# A nanobody against a bacterial DUF559 protein, mutation by mutation

The starting design is a 123-residue nanobody that sets all three CDR loops against its target, a bacterial DUF559 domain-containing protein. The structures are computational predictions, and each effect is judged from the modelled interface rather than measured.

Target sequence: MKQRAQDLRRNMTDAENRMWYYLRNRRLDGYKFVREHVIGNYIADFVCREKKLIVEIDGGQHMDAIAYDSFRTKELESRGYRVLRIWNHEVFTNIQGVMDSILNLLKT

Starting nanobody: EVQVVESGGGLVQPGGSLRLSCAASGFGSGFTSRYVAWYRQAPGNQHERVAIISRRGATAYPDSVKGRFTISRDNAKNTGYLQMNSLKSEDTAVYYCARIEGSDLGPGRYAYWGQGTQVTVSS

Predicted complex (target, then binder):
């Protein structure tokens, strides 16, 4: 059965698609985002290339891998990128807050 | 239970080709992993990711294999592939498939791994 938009809360793919709905076609204050953008040896979820802002959806089980995330984040920061991590639950429960956070970083 | 099984490894001469397959089960009907990735590890070395592909087909490779290896996936069959061409002795390793459900920048803890398939490139 075809899932409704509210079912996007059930997995990471749905969270990615919901985020893209709000970012595509310059919908966030005219900034252009691309999805699944290759940077070095990594594929970033969403990137505004003009502002070098990466937005990544986090699945919420990062506590054992904090040091690992630091290494990858530092690699991308060395290339001039800022990385914002968004918990996938927030995409479903507080999308406006997520978009406000992204916009704030874009304007900094 | 999610299971990931690699196949297609073997012995091949330098310059030869192999195609690895990565079958997955237990994800449920219609579900596919966000990323499929291939890693390799030779004795005495740290593991190295040699390819990654997103659900939508974006790919990334390290310079050591770029142009020689091609990752692909068939979402309907929930299967990933690694085509390895122009193989060199330094490609000898155990190759592991990973099914990644988190972001590419996330930890390997969101990954389901196979047990590996041996690739040996030798005269």
């Amino acid at each position: 059965m075809k899932q409704r938009a509210q079912d996007l809360r059930r997995n990471m793919t749905d969270a990615e698609n919901r985020m893209w709905y709000y970012l595509r076609n310059r919908r966030l204050d005219g900034y252009k985002f691309v999805r699944e953008h290759v940077i070095g040896n990594y594929i970033a979820d969403f990137v505004c290339r003009e502002k070098k802002l990466i937005v990544e959806i986090d699945g919420g089980q990062h506590m054992d891998a904090i040091a690992y995330d630091s290494f990858r984040t530092k690699e991308l920061e060395s290339r001039g990128y800022r990385v914002l991590r968004i918990w996938n639950h927030e995409v479903f429960t507080n999308i406006q807050g997520v978009m406000d956070s992204i916009l704030n970083l874009l304007k900094t | 239970e999610v299971q990931v099984v690699e196949s297609g490894g073997g012995l091949v001469q330098p310059g030869g080709s192999l195609r690895l397959s990565c079958a997955a089960s237990g994800f449920g009907s219609g579900f596919t992993s966000r990323y499929v990735a291939w890693y390799r590890q030779a004795p005495g070395n740290q593991h190295e990711r040699v390819a990654i592909i997103s659900r939508r087909g974006a790919t990334a490779y390290p310079d050591s294999v770029k142009g020689r290896f091609t990752i692909s996936r068939d979402n309907a069959k929930n299967t990933g592939y690694l085509q390895m061409n122009s193989l060199k002795s330094e490609d000898t390793a155990v190759y592991y498939c990973a099914r990644i459900e988190g972001s590419d920048l996330g930890p390997g803890r969101y990954a389901y791994w196979g047990q590996g398939t041996q690739v040996t490139v030798s005269s």

Numbering runs sequentially along each chain, not by an antibody scheme. In CDR1, Arg34 forms salt bridges with target Glu16 and Asp45, while Tyr35 rests on target Ile43. CDR2 covers target Glu36, Asn41 and Ile43. In CDR3, Ser103, Asp104 and Leu105 reach the area around target Tyr42, Glu56 and Arg72. Each variant is built from, and compared with, the best design so far, called the reference.

## p.Ser103Lys

Ser103 in CDR3 hydrogen-bonds to target Glu56. With lysine there, the nanobody is expected to be a weaker binder, and the reference stays. The model finds no reliable placement, so contacts cannot explain why a seemingly complementary charge fares poorly.

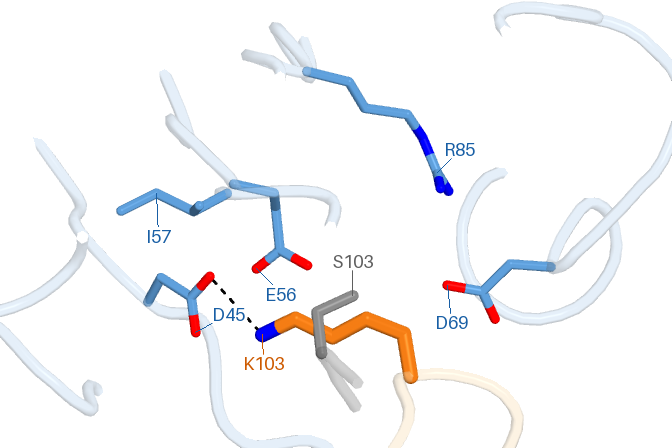
The site of p.Ser103Lys, with the old side chain gray, the new one orange, and target residues including Asp45, Glu56 and Asp69 blue. These views use one predicted model apiece and draw its polar contacts as dashes; only those that persist from model to model count as bonds in the text.

## p.Leu105Ser

Leu105 in CDR3 lies against target Tyr42, Glu56, Arg72 and Leu76. The serine variant is expected to be a stronger binder and becomes the reference. Ser105 meets target Tyr68 and hydrogen-bonds to target Asp69, although binder Ser103 loses its hydrogen bond. A small polar residue may suit these charged surroundings better than leucine.

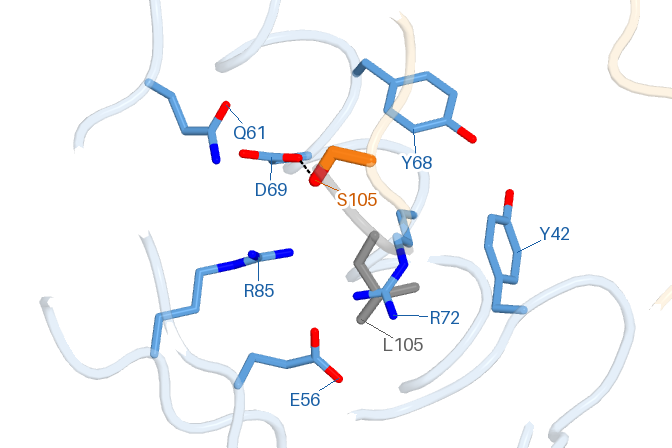
Binder p.Leu105Ser among target Tyr42, Tyr68, Asp69 and Arg72.

## p.Thr59Ala

Thr59 in CDR2 only grazes target Val38 and Ile43. Trimming it to alanine is predicted to strengthen binding, and the mutation is carried forward. Alanine is just as peripheral, and binder Arg55 and Arg56 lose hydrogen bonds, so the contacts do not explain the gain.

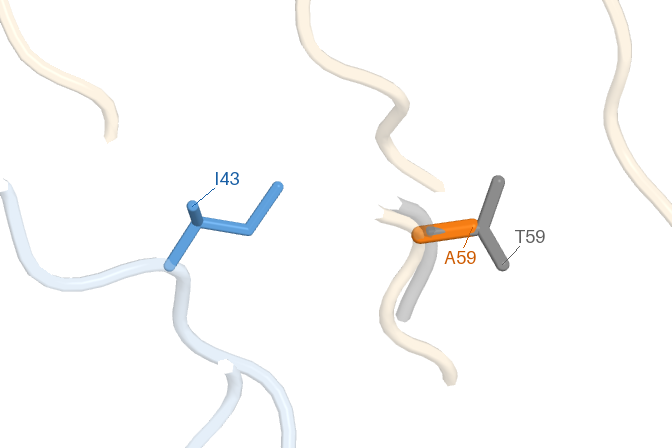
Binder p.Thr59Ala beside target Ile43.

## p.Glu101Phe and p.Tyr112Ile

In CDR3, Glu101 leans on target Arg9 and Tyr112 brushes target Ala5. Together, the mutations are expected to make a stronger binder, and both join the reference. Phe101 and Ile112 each lie against Arg9, and binder Phe31 gains contact with target Arg10 and Thr13. Nonpolar packing along this helix plausibly helps, though this variant cannot apportion the credit.

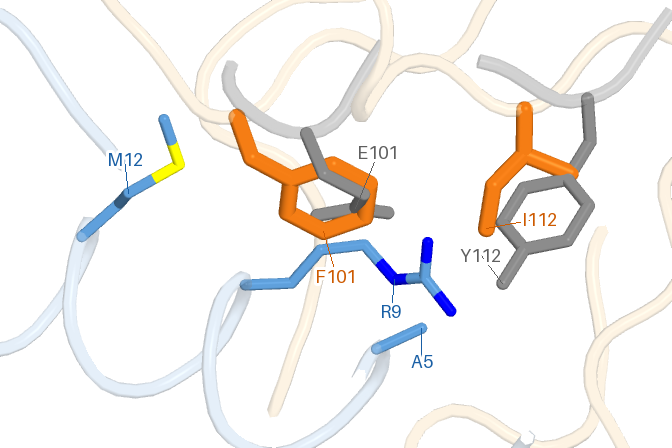
Binder p.Glu101Phe and p.Tyr112Ile with target Ala5, Arg9 and Met12.

## p.Arg34Glu

Arg34 in CDR1 pairs with target Glu16 and Asp45 and hydrogen-bonds to the backbone of target Met12. Reversing its charge is expected to give a far weaker binder, so arginine stays. No dependable binding mode emerges, probably because the new carboxylate would face the target's own acids.

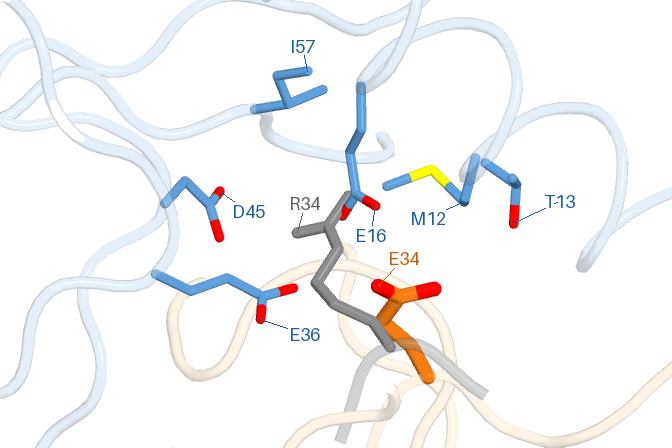
Binder p.Arg34Glu near target Met12, Glu16 and Asp45.

## p.Tyr110Lys

Tyr110 in CDR3 covers target Leu8 and Met12, and its backbone hydrogen-bonds to target Arg9. Predicted binding falls sharply with lysine, which is discarded. Lys110 merely skims target Gln61 and His62, suggesting that the ring provides hydrophobic packing that a flexible, charged chain cannot replace.

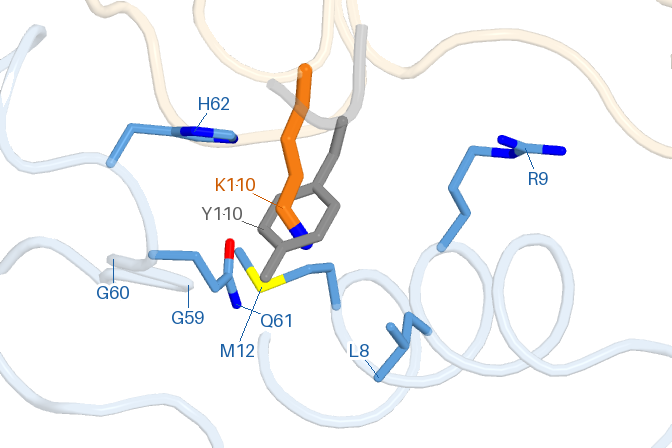
Binder p.Tyr110Lys with target Leu8, Met12, Gln61 and His62.

## p.Phe101Pro and p.Ser103Phe

In CDR3, Phe101 rests on target Arg9 and Ser103 on target Glu56. This variant is expected to be a much weaker binder, and neither mutation is kept. Pro101 contacts target Leu8 instead, while Phe103 presses against target Gln61, Asp69 and Arg85. Proline may distort the loop, or the new ring may sit badly among polar groups.

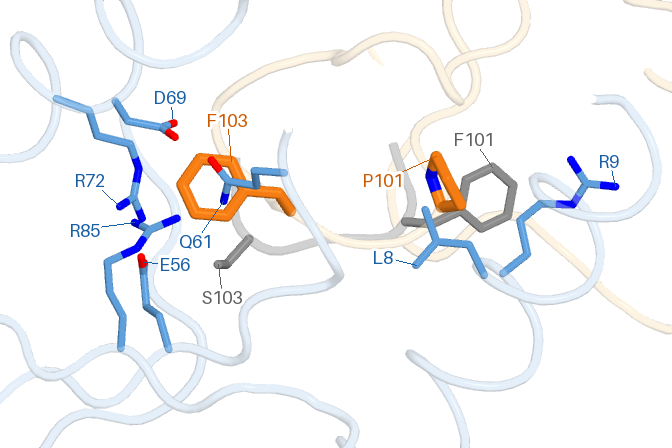
Binder p.Phe101Pro and p.Ser103Phe with target Leu8, Arg9, Glu56 and Arg85.

## p.Arg34Lys and p.Ile52Leu

Arg34 bridges target Glu16 and Asp45, while Ile52 in CDR2 sits on target Ile43. The variant is expected to bind about as well as the reference, which stands. Lys34 preserves the salt bridges and Leu52 the packing, so these conservative replacements appear to do much the same jobs.

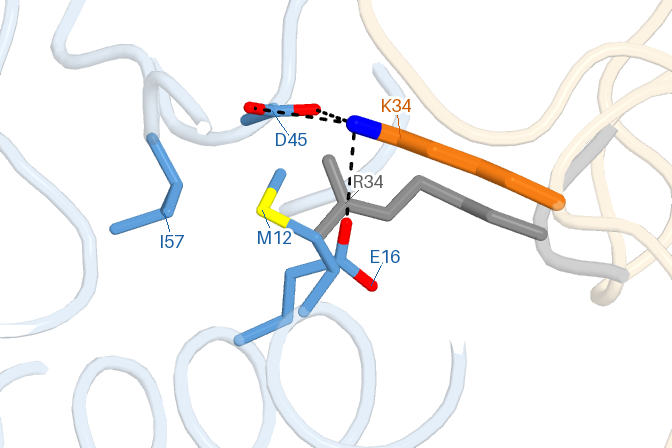
Binder p.Arg34Lys beside target Met12, Glu16 and Asp45.

## p.Arg56Lys and p.Ser105Glu

Arg56 in CDR2 lies along target Arg35 and Glu36, forming a salt bridge with the latter, and binder Ser105 now hydrogen-bonds to target Arg72. A far weaker binder is expected, and the pair is dropped. Lys56 keeps backbone hydrogen bonding but lacks the salt bridge, while Glu105 brings negative charge close to target Asp69. Either could be responsible.

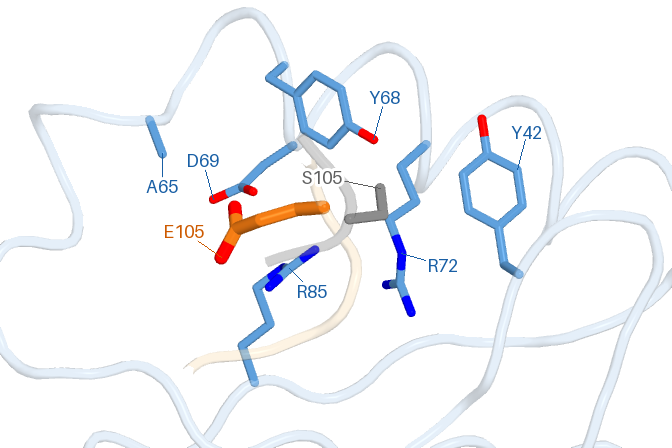
Binder p.Ser105Glu near target Tyr68, Asp69 and Arg72.

## p.Arg56Tyr and p.Phe101Val

Binder Arg56 engages the target strand at Arg35 and Glu36, and binder Phe101 the target helix at Arg9. Changing both is predicted to weaken binding greatly, so the reference holds. The nanobody cannot be placed with confidence. Disturbing two patches at once may be the cause, but their shares are unknown.

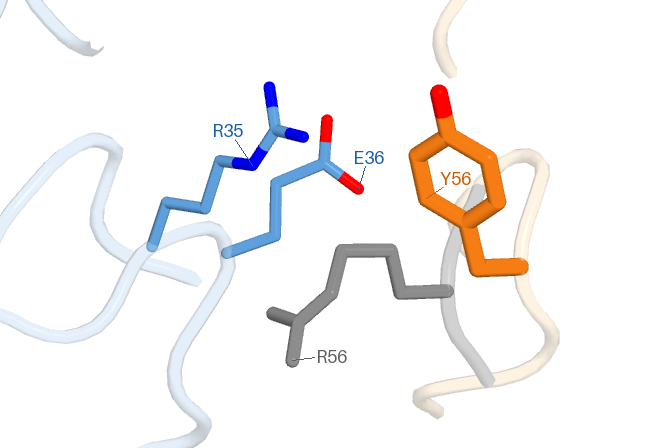
Binder p.Arg56Tyr alongside target Arg35 and Glu36.

## p.Ala60Asn

Ala60 in CDR2 touches target Asn41, a loop residue. The asparagine variant is expected to be a much weaker binder and is set aside. Asn60 adds hydrogen bonds to the target backbone at Gly40 and Asn41, while binder Tyr35 loses its bond to target Asp45. These contacts hardly explain so large a loss; perhaps the longer side chain shifts the fit.

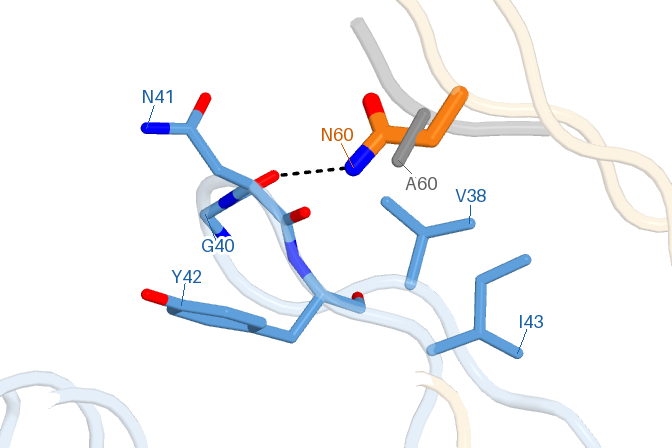
Binder p.Ala60Asn with target Gly40, Asn41 and Tyr42.

## p.Arg34Gly

Glycine removes the CDR1 side chain that pairs with target Glu16 and Asp45. Predicted binding is essentially unchanged, and the reference keeps arginine. Gly34 makes no persistent contact, but binder Ser103 picks up a hydrogen bond to Asp45, which may compensate. Avoiding an acid at position 34 seems to matter more than keeping the salt bridges.

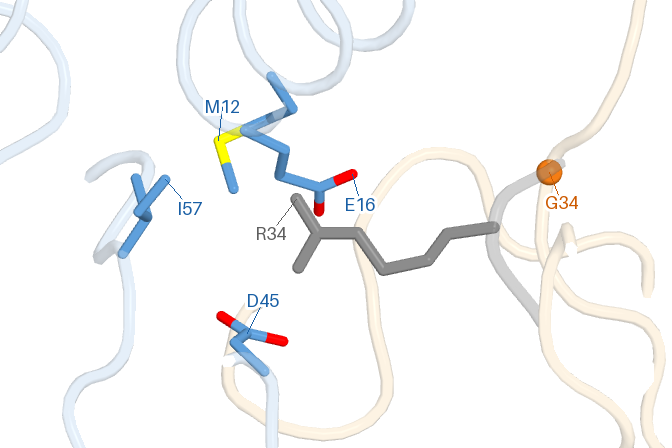
Binder p.Arg34Gly near target Met12, Glu16 and Asp45.

## p.Ser103Leu

Binder Ser103 sits against target Glu56. Leucine is expected to make a weaker binder and is not retained. It contacts target Glu56 and Arg85, and its CDR3 neighbours gain polar interactions. Covering charged groups with a side chain that cannot hydrogen-bond may outweigh those gains.

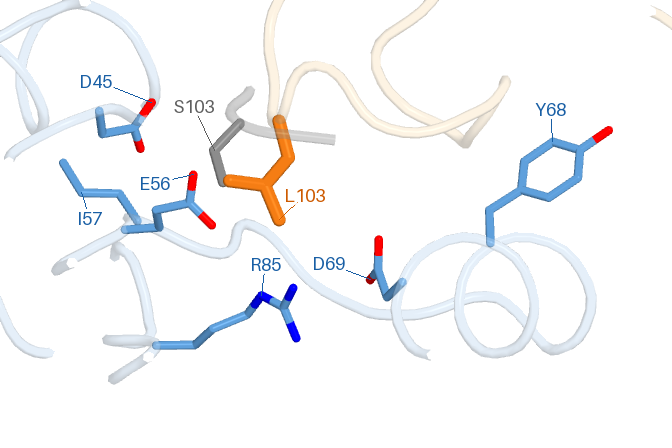
Binder p.Ser103Leu among target Glu56, Asp69 and Arg85.

## p.Ser103Asp

Aspartate replaces the same serine beside target Glu56. The result is expected to be a far weaker binder, so serine remains. Asp103 gains a salt bridge to target Arg85 and a hydrogen bond to target His62, but lies close to target Glu56 and Asp69. Repulsion from those acids probably dominates.

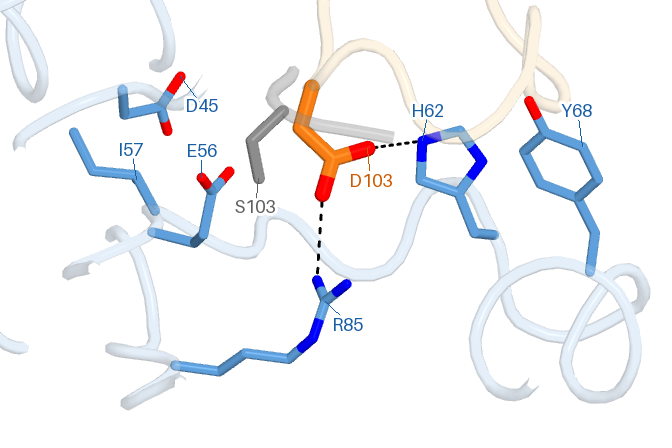
Binder p.Ser103Asp with target Glu56, His62 and Arg85.

## p.Ile112Tyr

Ile112 in CDR3, which leans on target Arg9, reverts to its original tyrosine. The variant is expected to be neither a stronger nor a weaker binder, and isoleucine stays. Tyr112 both touches Arg9 and hydrogen-bonds to it. Since either residue serves, the earlier paired gain probably comes mainly from p.Glu101Phe.

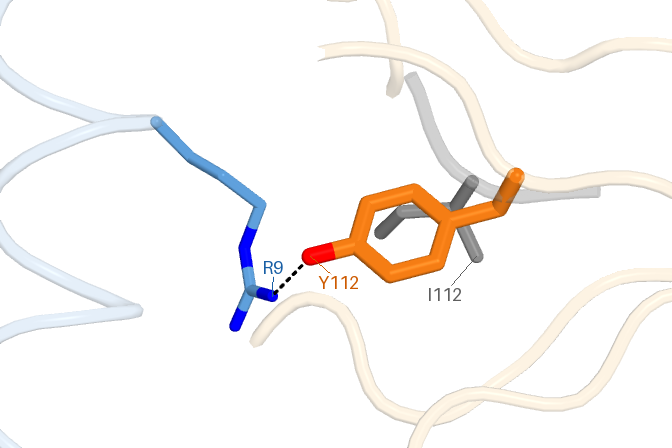
Binder p.Ile112Tyr beside target Arg9.

## p.Phe31Ser

Phe31 in CDR1 spreads across target Arg9, Arg10 and Thr13. With serine, a weaker binder is expected, and the reference is unchanged. Ser31 has no lasting contact with the target and is presumably too short to reach the helical surface that the ring covers.

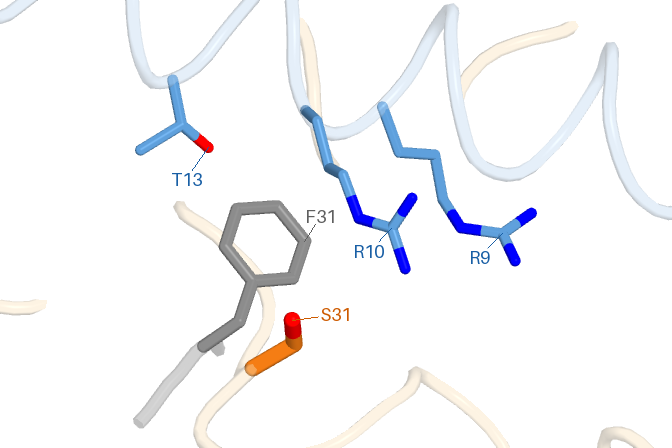
Binder p.Phe31Ser with target Arg9, Arg10 and Thr13.

## p.Tyr35His

Tyr35 in CDR1 rests on target Ile43 and hydrogen-bonds to target Asp45. The histidine variant is expected to be a stronger binder and takes over as the reference. His35 only brushes Ile43, and nothing is gained elsewhere, so the contacts leave the improvement unexplained. A smaller ring might ease crowding.

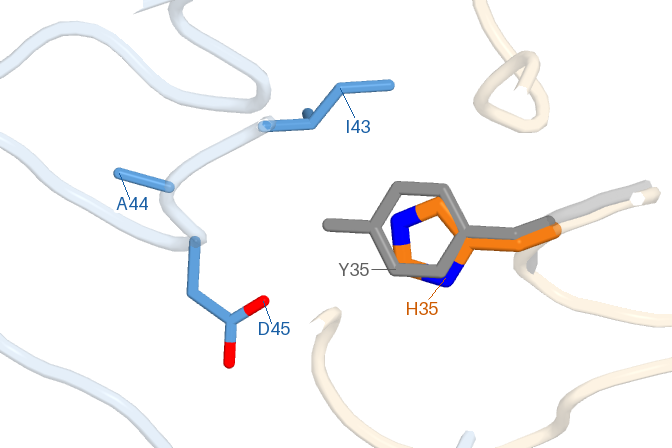
Binder p.Tyr35His near target Ile43, Ala44 and Asp45.

## p.Ser103Arg

Binder Ser103 still lies against target Glu56. Arginine leaves predicted binding about level and is not adopted. It forms salt bridges with target Glu56, Asp58 and Asp69 but also approaches target Arg72 and Arg85, and contacts with the target's first helix are lost. Gains and costs may cancel, and size alone evidently does not govern this position.

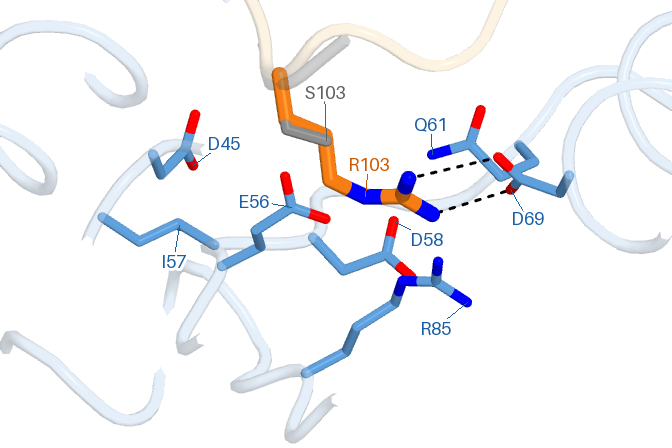
Binder p.Ser103Arg among target Glu56, Asp58, Asp69 and Arg85.

## p.Phe101Glu and p.Asp104Ser

In CDR3, Phe101 covers target Arg9, while Asp104 nestles against target Tyr42 and Ile43 and hydrogen-bonds with target Ile43, Tyr68 and Arg72, partly through backbone atoms. This variant is expected to be a weaker binder and is not kept. Glu101 still touches Arg9, but Ser104 makes only glancing contacts, and CDR1 lets go of target Arg10. Losing the ring, the Asp104 network or both could account for it.

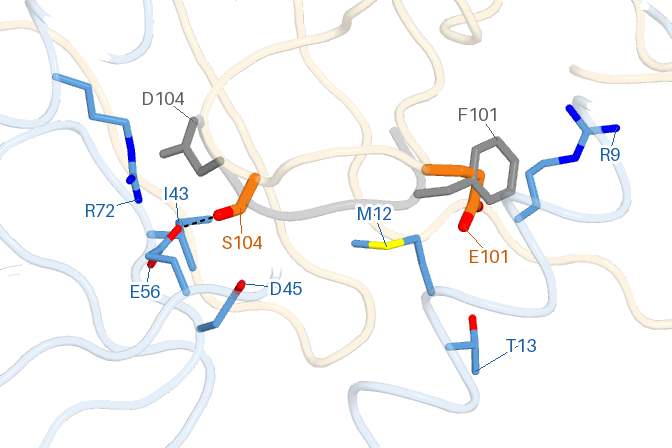
Binder p.Phe101Glu and p.Asp104Ser with target Arg9, Ile43, Glu56 and Arg72.

## The final design and what the target wants

The best design overall carries p.Tyr35His, p.Thr59Ala, p.Glu101Phe, p.Leu105Ser and p.Tyr112Ile. It is expected to be a far stronger binder than the starting nanobody, and its interface is predicted with confidence.

Final nanobody: EVQVVESGGGLVQPGGSLRLSCAASGFGSGFTSRHVAWYRQAPGNQHERVAIISRRGAAAYPDSVKGRFTISRDNAKNTGYLQMNSLKSEDTAVYYCARIFGSDSGPGRYAIWGQGTQVTVSS

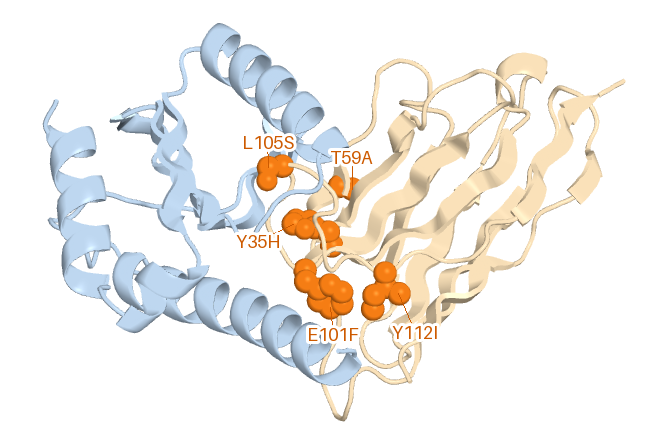
The whole final complex, with the target pale blue, the binder pale orange, and side chains that differ from the start as orange spheres.

Along the target's helical stretch from Ala5 to Thr13, the predictions favor broad nonpolar side chains. Binder Phe31, Phe101 and Tyr110 carry this patch, and position 112 accepts isoleucine or tyrosine. Serine at 31 and lysine at 110 are each disfavored.

Across the target's Glu36 to Ile43 segment, they favor keeping binder Arg56 and Asp104, although both are changed only in pairs. An aliphatic residue suits position 52. Compact residues do better nearby, with histidine preferred to tyrosine at 35, alanine to threonine at 59, and alanine to asparagine at 60.

Near the target's acids, the predictions favor serine at binder position 105, and nothing tried improves on serine at 103, where only arginine matches it. Position 34 tolerates arginine, lysine or even glycine. The clearest thing to avoid is a new negative charge facing target Glu16, Asp45, Glu56 or Asp69, whether from binder position 34, from 103 or, less certainly, from 105.